Q: The target is ADP-ribose pyrophosphatase from Bacillota.

Target sequence: MDLKEKKLTSTSIYKGKIIDVYKDTVLLPNGKTSTRELIRHCKASCILAFLDNGKVLMERQYRYPYDEVIYEFPAGKVDKGEDPIDAAKRELEEETGYLAKQIECIGLMYPSCAYTDEIIYLYVAHDLVKTKQHLDENENVEVLEMSLQEVFQLIQKNQLKDAKSLCALQFYFTKTNQIKI

Starting minibinder sequence: GRRRRRRLRRRLQAKFDAFAAVSEARLERLLERVRRIKERIDRLEERADDGDGDDDDDAEIARLERMIKALRRRIARIQAAMWKFQMAIAAV

Predicted structure:
């Protein structure tokens, strides 16, 4: 069965600083029409960054929609014309003060596939060199060094709720198991 | 029952504690090996900066970098095994 839907109309509802909202009509595979609410969002990068002692860099950041300070791995938006891997290096350094000398894509994820086209690219980074933190003027981040055991404890307590961080861990552990002999 | 689950959990925790002790010692040794290889790469790169380097040094650096990658894959497998074991205990 071909599951593809065909766009019939598209109406811009709101153009914001970081999101563009559309209401489309579509033709379904069964021949009926329906509506789709779509948020267009730039790509992002998320980085599972290992220090030489095996600990990972973690952040605490206030997330306005949840009115909550949450744990998450360093992450940021990909700028126009920038490759996601370059964004990963830049955001890691800007947010944490560490430059990654080795960085590798381990996958990507769709954070909310029902209504946004955002793609988050997932990276593992090694060989971190301390440089200087350069937060945006509207950005406040607390940087932590955590063992994977401590990260597991956060998950056990439902204190690591961030989807991209959980995905990065899942891909990290799954990718290492896929190379078997 | 409830008594049987508690006994199973205690048995699994004891097995995990033994596994974790061995695994953390292995991780420490592997991380130390990575650190030593990185130091050797730094020395070879310092020779190149001083004008003493050659093509054999470049090949050695490439070989050492491959060794680090292999060691990091092994580190990740041990980390994943510990993670999976902890999940199994939590499920009881």
């Amino acid at each position: 069965m071909d599951l593809k839907e065909k766009k019939l109309t598209s109406t811009s509802i709101y153009k914001g600083k970081i999101i563009d909202v559309y209401k489309d009509t579509v033709l379904l595979p069964n021949g009926k029409t329906s509506t789709r609410e779509l948020i267009r969002h730039c790509k992002a990068s998320c980085i599972l960054a290992f220090l030489d002692n095996g600990k990972v860099l973690m952040e605490r950041q206030y997330r306005y929609p949840y009115d909550e300070v949450i744990y998450e791995f360093p992450a940021g938006k990909v700028d126009k014309g920038e490759d996601p891997i370059d964004a990963a290096k830049r955001e890691l350094e800007e947010e944490t003060g560490y430059l990654a000398k080795q960085i590798e894509c381990i996958g990507l994820m769709y954070p909310s596939c029902a209504y946004t086209d955002e793609i988050i690219y997932l990276y593992v980074a090694h060989d971190l060199v301390k440089t200087k933190q350069h937060l945006d003027e509207n950005e406040n981040v607390e940087v932590l060094e955590m063992s994977l055991q401590e990260v597991f404890q956060l998950i056990q307590k439902n204190q690591l709720k961030d989807a991209k961080s959980l995905c990065a861990l899942q891909f990290y552990f799954t990718k290492t198991n896929q190379i078997k002999i | 029952g409830r008594r049987r689950r508690r006994r199973l959990r205690r048995r699994l925790q004891a097995k995990f504690d033994a596994f974790a002790a061995v695994s953390e010692a292995r991780l420490e040794r592997l991380l130390e090996r990575v650190r030593r290889i990185k130091e050797r790469i730094d020395r070879l790169e310092e020779r190149a900066d001083d004008g003493d380097g050659d093509d054999d040094d470049d090949a050695e650096i490439a070989r050492l970098e491959r060794m680090i990658k292999a060691l990091r894959r092994r580190i990740a497998r041990i980390q994943a095994a510990m993670w999976k074991f902890q999940m199994a205990i939590a499920a009881v």

A: All structures and effects described here come from computation, not from experiment.

Q: In which direction does the binder mutation pair Gln79Tyr/Gln86Val push binding?

A: Nowhere; predicted binding stays about level, so the starting design remains the baseline, the best design so far. On the binder's second helix, Tyr79 still rests against target Leu148 but lacks glutamine's hydrogen bond to target Tyr172. Val86 keeps target Phe152 and adds Gln156, while the binder shifts position.

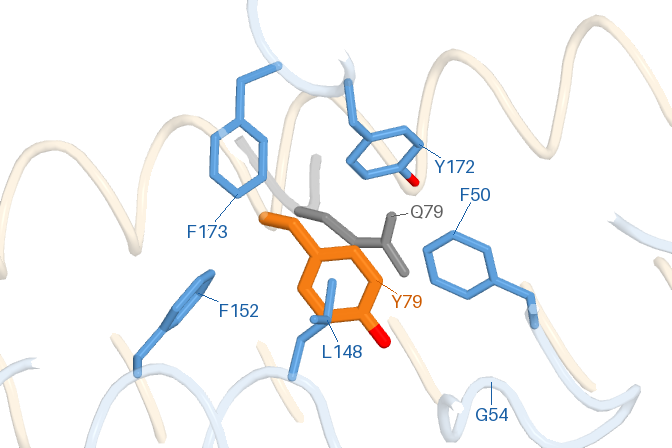
Gln79Tyr near target Leu148 and Tyr172, with the old side chain gray, the new one orange and target residues blue. These views use one predicted model apiece and draw its polar contacts as dashes; a bond that most other predictions lack is treated as absent in the text.

Q: How does Ile75Gln/Gln79Asp change binding?

A: It boosts predicted binding, and both mutations enter the baseline. Asp79 keeps the contact with target Leu148 and the hydrogen bond to target Tyr172, and now also lies against that tyrosine. A carboxylate is a good acceptor for a tyrosine hydroxyl, which may help. Gln75 grazes target Phe50, Gly54, His126 and Tyr172, whereas isoleucine has no lasting partner. Either mutation could account for the gain.

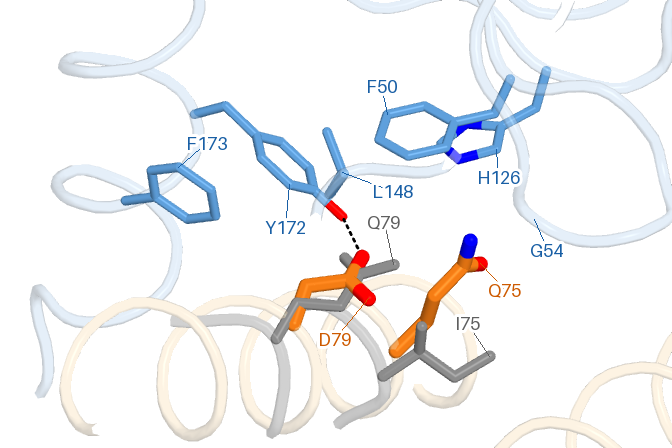
Ile75Gln/Gln79Asp with target Phe50, His126, Leu148 and Tyr172.

Q: Does Leu31Asp/Arg72Lys gain or lose affinity against that baseline?

A: It loses a great deal of predicted affinity and is dropped. In the baseline, Leu31 on the binder's first helix touches target Asn53, while Arg72 on the second lies against target His126 and forms a salt bridge with Asp127. The variant cannot be placed reliably, so repulsion between Asp31 and target Asp52 is only a guess.

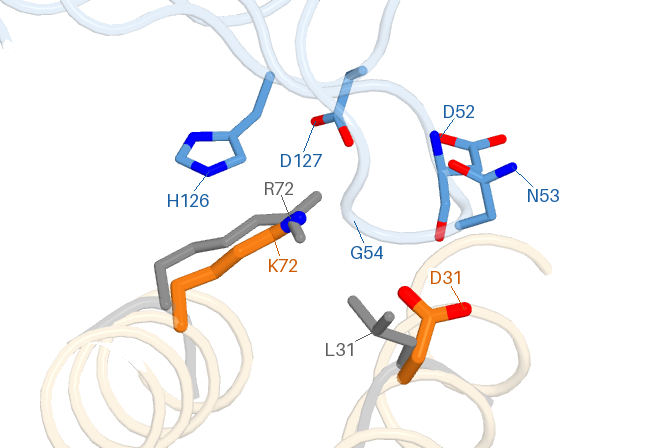
Leu31Asp/Arg72Lys laid onto the baseline's pose, near target Asp52, Asn53, His126 and Asp127.

Q: Which way does Arg72Ala/Asp79Ala move binding?

A: Steeply downward in the prediction, again without a reliable placement. Alanine can supply neither the salt bridge to target Asp127 nor the side-chain hydrogen bond to target Tyr172, so the binder probably loses two anchors at once.

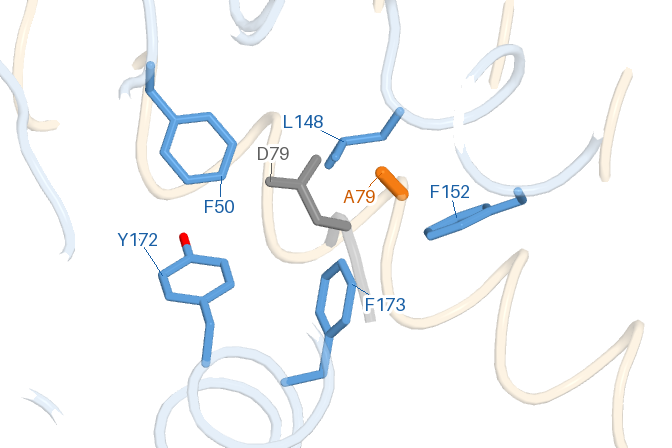
Asp79Ala with target Leu148, Tyr172 and Phe173.

Q: What does Arg77Gln/Gln86Tyr do to binding?

A: It leaves predicted binding roughly as is, and the baseline stands. Gln77 hydrogen-bonds to target Asn177, where arginine has no regular contact, and Tyr86 reaches target Gln156 as well as Phe152. These gains may be offset because binder Trp83 leaves target Leu148 and Val151, and binder Met87 leaves target Phe152.

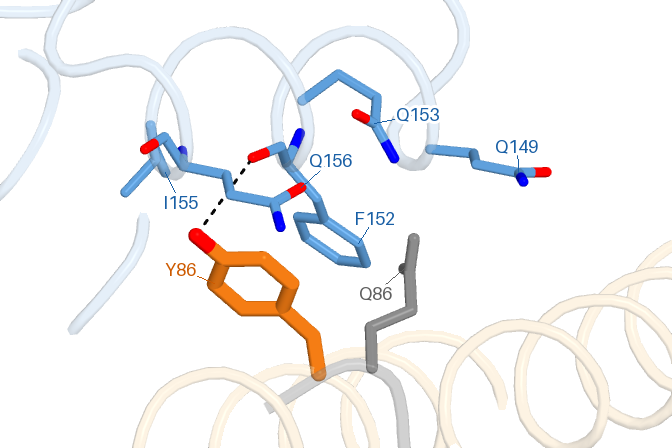
Gln86Tyr beside target Phe152 and Gln156.

Q: Is affinity gained or lost with Ile41Arg/Arg72Trp?

A: Predicted affinity is gained, and both mutations are carried forward. Trp72 trades arginine's salt bridge for packing across target Gln102, His126 and Asp127. On the binder's first helix, Arg41 replaces an unengaged isoleucine and pairs with target Asp127, though it sits near the like charge of target Lys101. That lysine gains salt bridges from binder Asp42 and Glu45. Plausibly, the first helix takes over the charge pairing while the broad ring covers more surface.

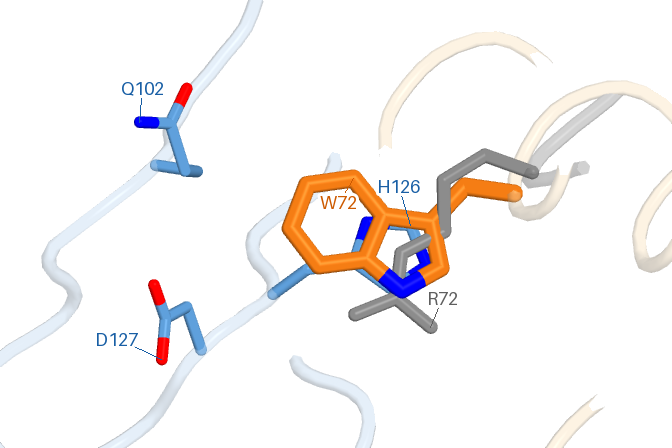
Arg72Trp with target Gln102, His126 and Asp127.

Q: In which direction does Lys15Glu/Leu31His push binding?

A: Downward, by prediction, so neither is kept. His31 retains leucine's contact with target Asn53, hydrogen-bonds to its backbone and touches target Asp52. Binder position 15 has no lasting partner either way. The cost may lie elsewhere: binder Trp72 loses target Gln102 and Asp127, and binder Ala80 loses target Phe173.

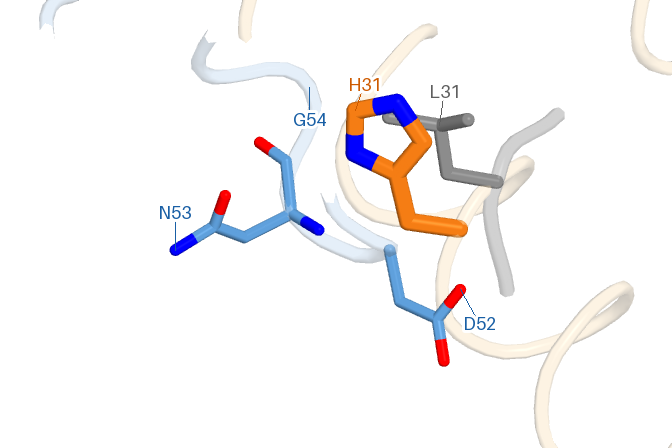
Leu31His beside target Asp52, Asn53 and Gly54.

Q: Briefly, how does Leu8Glu/Ala76Gly/Met87Val alter binding?

A: Modelled binding hardly changes, and the baseline holds. Gly76 gives up alanine's contact with target Tyr172 but makes a backbone hydrogen bond with target Thr176, perhaps an even trade. Val87 meets target Phe152 as methionine does, and binder position 8 stays out of the interface.

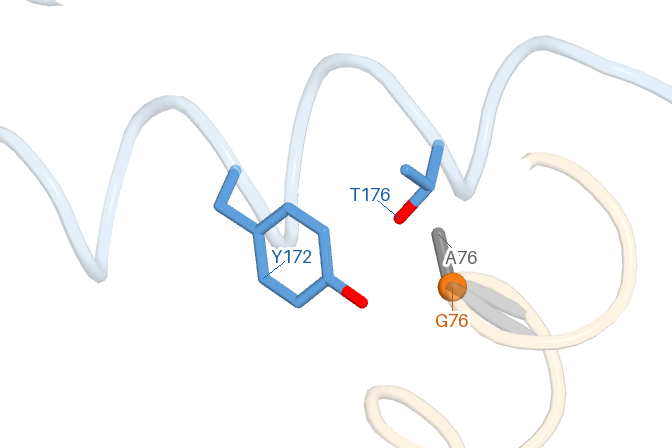
Ala76Gly near target Tyr172 and Thr176.

Q: Does the Leu31His/Ala59Arg variant gain or lose affinity?

A: It loses predicted affinity and is set aside. In this round His31 merely touches target Asn53, like leucine, and binder position 59 engages nothing before or after. Despite some new contacts elsewhere, binder Trp72 again slips off target Gln102 and Asp127, which suggests that the seating of this ring matters.

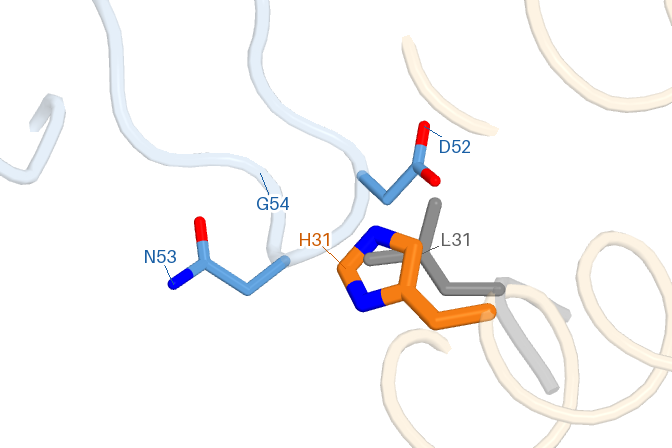
Leu31His with target Asp52, Asn53 and Gly54.

Q: Where does Arg4Glu/Leu8Glu/Glu65Thr take binding?

A: Nowhere much in the prediction, so the baseline is unchanged. Binder positions 4 and 8 remain outside the interface, and Thr65, like the glutamate it replaces, only brushes target Gln102. Charge seems to matter little at these sites.

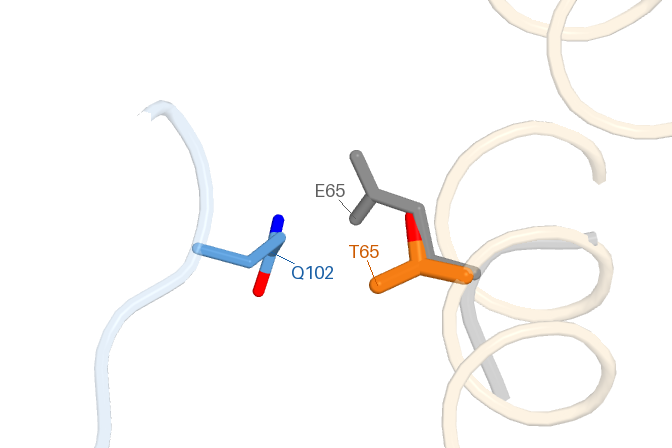
Glu65Thr near target Gln102.

Q: How does Glu65Thr/Met87Val affect binding?

A: It leaves computed binding about the same and is not adopted. Thr65 keeps the faint touch on target Gln102, and Val87 keeps the contact with target Phe152, where a smaller hydrophobic side chain apparently serves equally well.

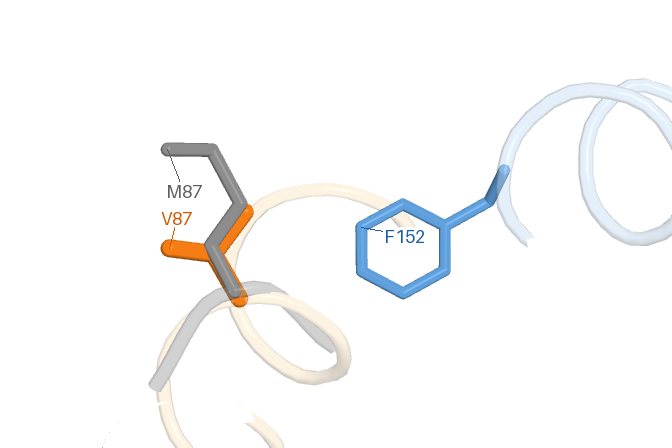
Met87Val beside target Phe152.

Q: Does affinity rise or fall with Asp42Glu/Trp72Arg/Gln75Ile?

A: It is predicted to fall sharply. Arg72 recovers its salt bridge to target Asp127 but lacks tryptophan's wider packing, and Ile75 loses glutamine's light contacts. Target Lys101 loses its salt bridges to binder positions 42 and 45, and binder Asp79 no longer hydrogen-bonds to target Tyr172. The damage spans both helices and cannot be pinned on one mutation.

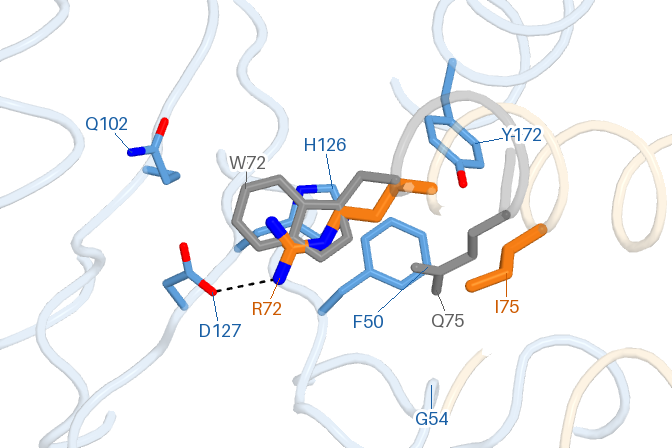
Trp72Arg/Gln75Ile with target Gln102, His126, Asp127 and Tyr172.

Q: Which way does Phe16Thr/Glu24Met/Ala76Tyr push binding?

A: Far downward, as modelled. Tyr76 keeps target Tyr172 and adds target Lys175, Thr176 and Ile179, with hydrogen bonds to the backbone there. Yet binder Trp83 loses target Leu148 and Val151, so the added bulk may lever the helix out of place. Thr16 drops a faint contact with target Gln149, while Met24 keeps one.

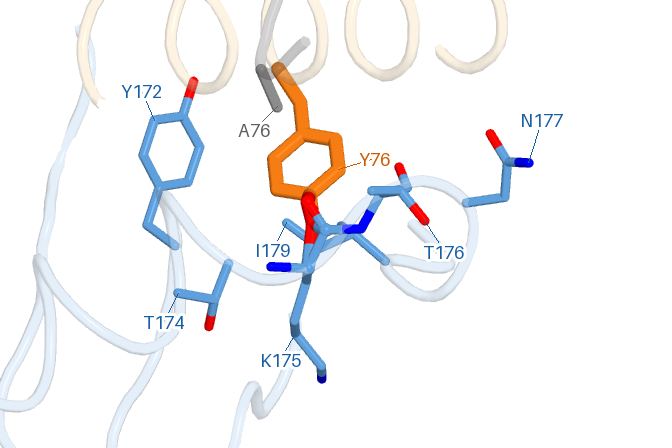
Ala76Tyr among target Tyr172, Lys175, Thr176 and Ile179.

Q: What happens to binding with Asp50Arg/Met87Val?

A: Predicted binding stays much as it is, and the baseline remains. Binder position 50 has no regular partner with either charge, and valine once more stands in for methionine against target Phe152.

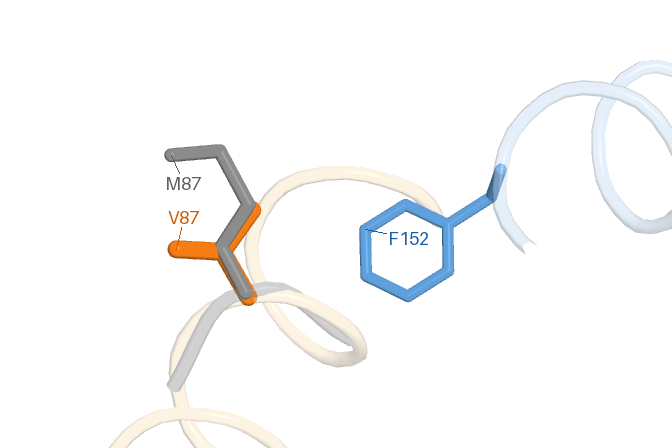
Met87Val with target Phe152.

Q: Does Glu24Leu/Lys38Tyr gain or lose affinity?

A: It loses heavily in predicted affinity. Binder Lys38 forms salt bridges with target Asp52 and Asp127, on two separate loops. Tyr38 touches both and hydrogen-bonds to the latter's backbone, but has no positive charge, a likely reason for the loss. Binder Trp72 also leaves target Asp127, and binder Trp83 leaves target Leu148. Leu24 still just skims target Gln149.

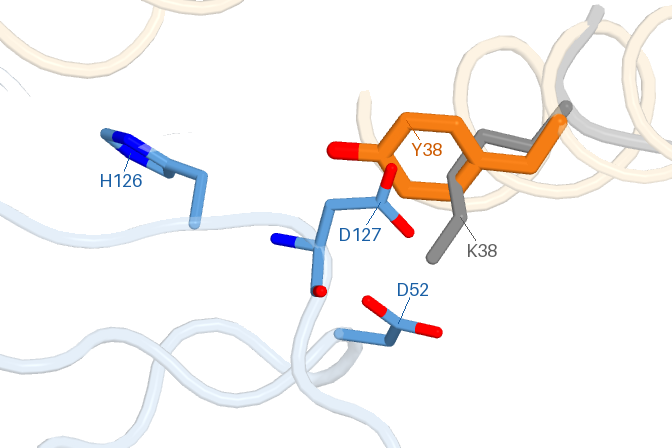
Lys38Tyr near target Asp52, His126 and Asp127.

Q: In which direction does Lys38Arg/Gln75Met/Ala76Ile send binding?

A: Strongly downward, by prediction. Arg38 preserves both salt bridges and adds a hydrogen bond to the backbone of target Leu128, so keeping that charge is not enough. Met75 loses glutamine's light contacts, and Ile76 extends beyond target Tyr172 to Thr176 and Ile181. Binder Trp72 leaves target Gln102 and Asp127, and binder Asp42 parts from target Lys101. Bulk at binder position 76 is again a suspect, though not an isolated one.

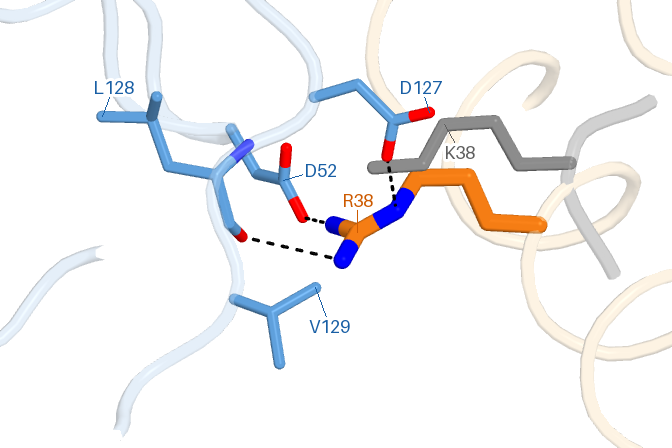
Lys38Arg with target Asp52, Asp127 and Leu128.

Q: How does Arg41Leu/Arg77Gln/Asp79Gly change binding?

A: It severely erodes predicted binding. Leu41 gives up the salt bridge to target Asp127, Gly79 loses the hydrogen bond to target Tyr172, and the previously unengaged position 77 only grazes target Thr176 and Asn177. The binder shifts and loses its salt bridges to target Lys101, and new first-helix contacts apparently fail to compensate.

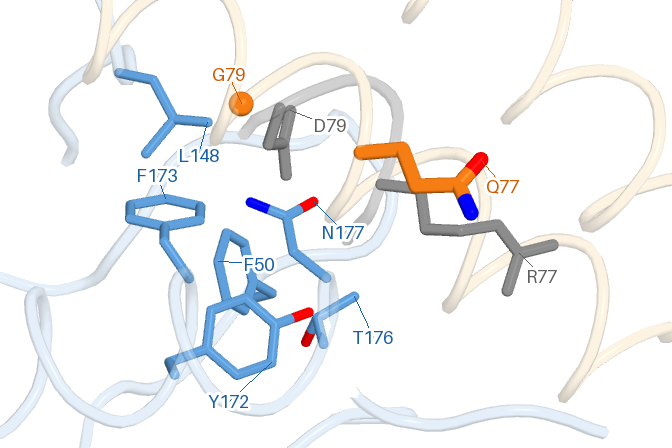
Arg77Gln/Asp79Gly near target Leu148, Tyr172, Thr176 and Asn177.

Q: Is affinity gained or lost with Leu31His/Glu39Ala/Ile68Leu?

A: Predicted affinity is gained, and all three join the baseline. His31 keeps target Asn53, hydrogen-bonds to its backbone and adds target Asp52, against which binder Lys38 now also packs. Binder positions 39 and 68 have no lasting target contact before or after. Histidine cannot simply take the credit, since it also appears in two losing rounds. Here binder Trp72 stays seated, perhaps helped indirectly by the other mutations, but the contacts do not show how.

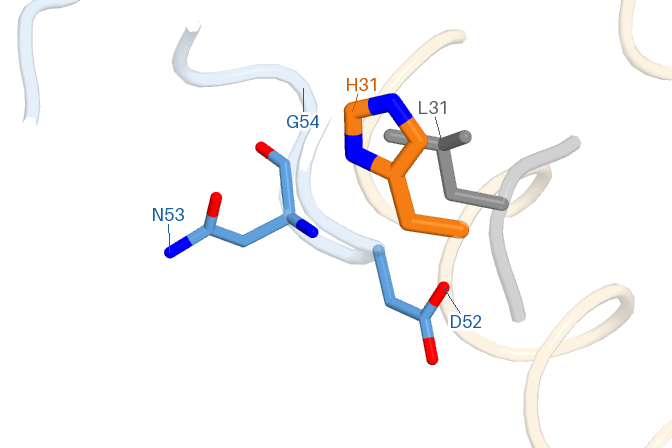
Leu31His next to target Asp52, Asn53 and Gly54.

Q: Which design is best overall?

A: That one, which is predicted to bind far better than the start. It carries Leu31His/Glu39Ala/Ile41Arg/Ile68Leu/Arg72Trp/Ile75Gln/Gln79Asp.

Final sequence: GRRRRRRLRRRLQAKFDAFAAVSEARLERLHERVRRIKARRDRLEERADDGDGDDDDDAEIARLERMLKALWRRQARIDAAMWKFQMAIAAV

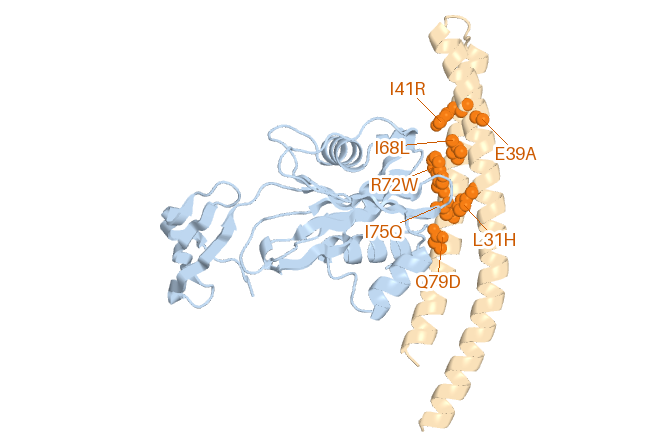
The whole final complex, with the target pale blue, the binder pale orange and side chains that differ from the start as orange spheres.

Q: What does this target want from a binder?

A: The predictions favor a first helix that complements the target's charges: Lys38 for target Asp52 and Asp127, Arg41 for target Asp127, and Glu45 for target Lys101. Binder His31 can engage the backbone of target Asn53, but its value seems to depend on the accompanying mutations.

On the second helix they favor a broad aromatic, Trp72, across target Gln102, His126 and Asp127, and a hydrogen-bonding Asp79 at target Tyr172, with polar binder Gln75 nearby. Binder Trp83, never mutated here, covers the hydrophobic patch of target Leu148, Val151, Phe152, Ile155 and Phe173. The binder's small Ala76 and Ala80 fit against the target's aromatic rings, while binder positions 86 and 87 tolerate the substitutions tried.

Because every round combines mutations, the cautions are inferences. The predictions argue against bulk at binder position 76, removing the positive charges at 38 and 41, stripping the side chains at 72 and 79, and adding contacts at the price of unseating Trp72.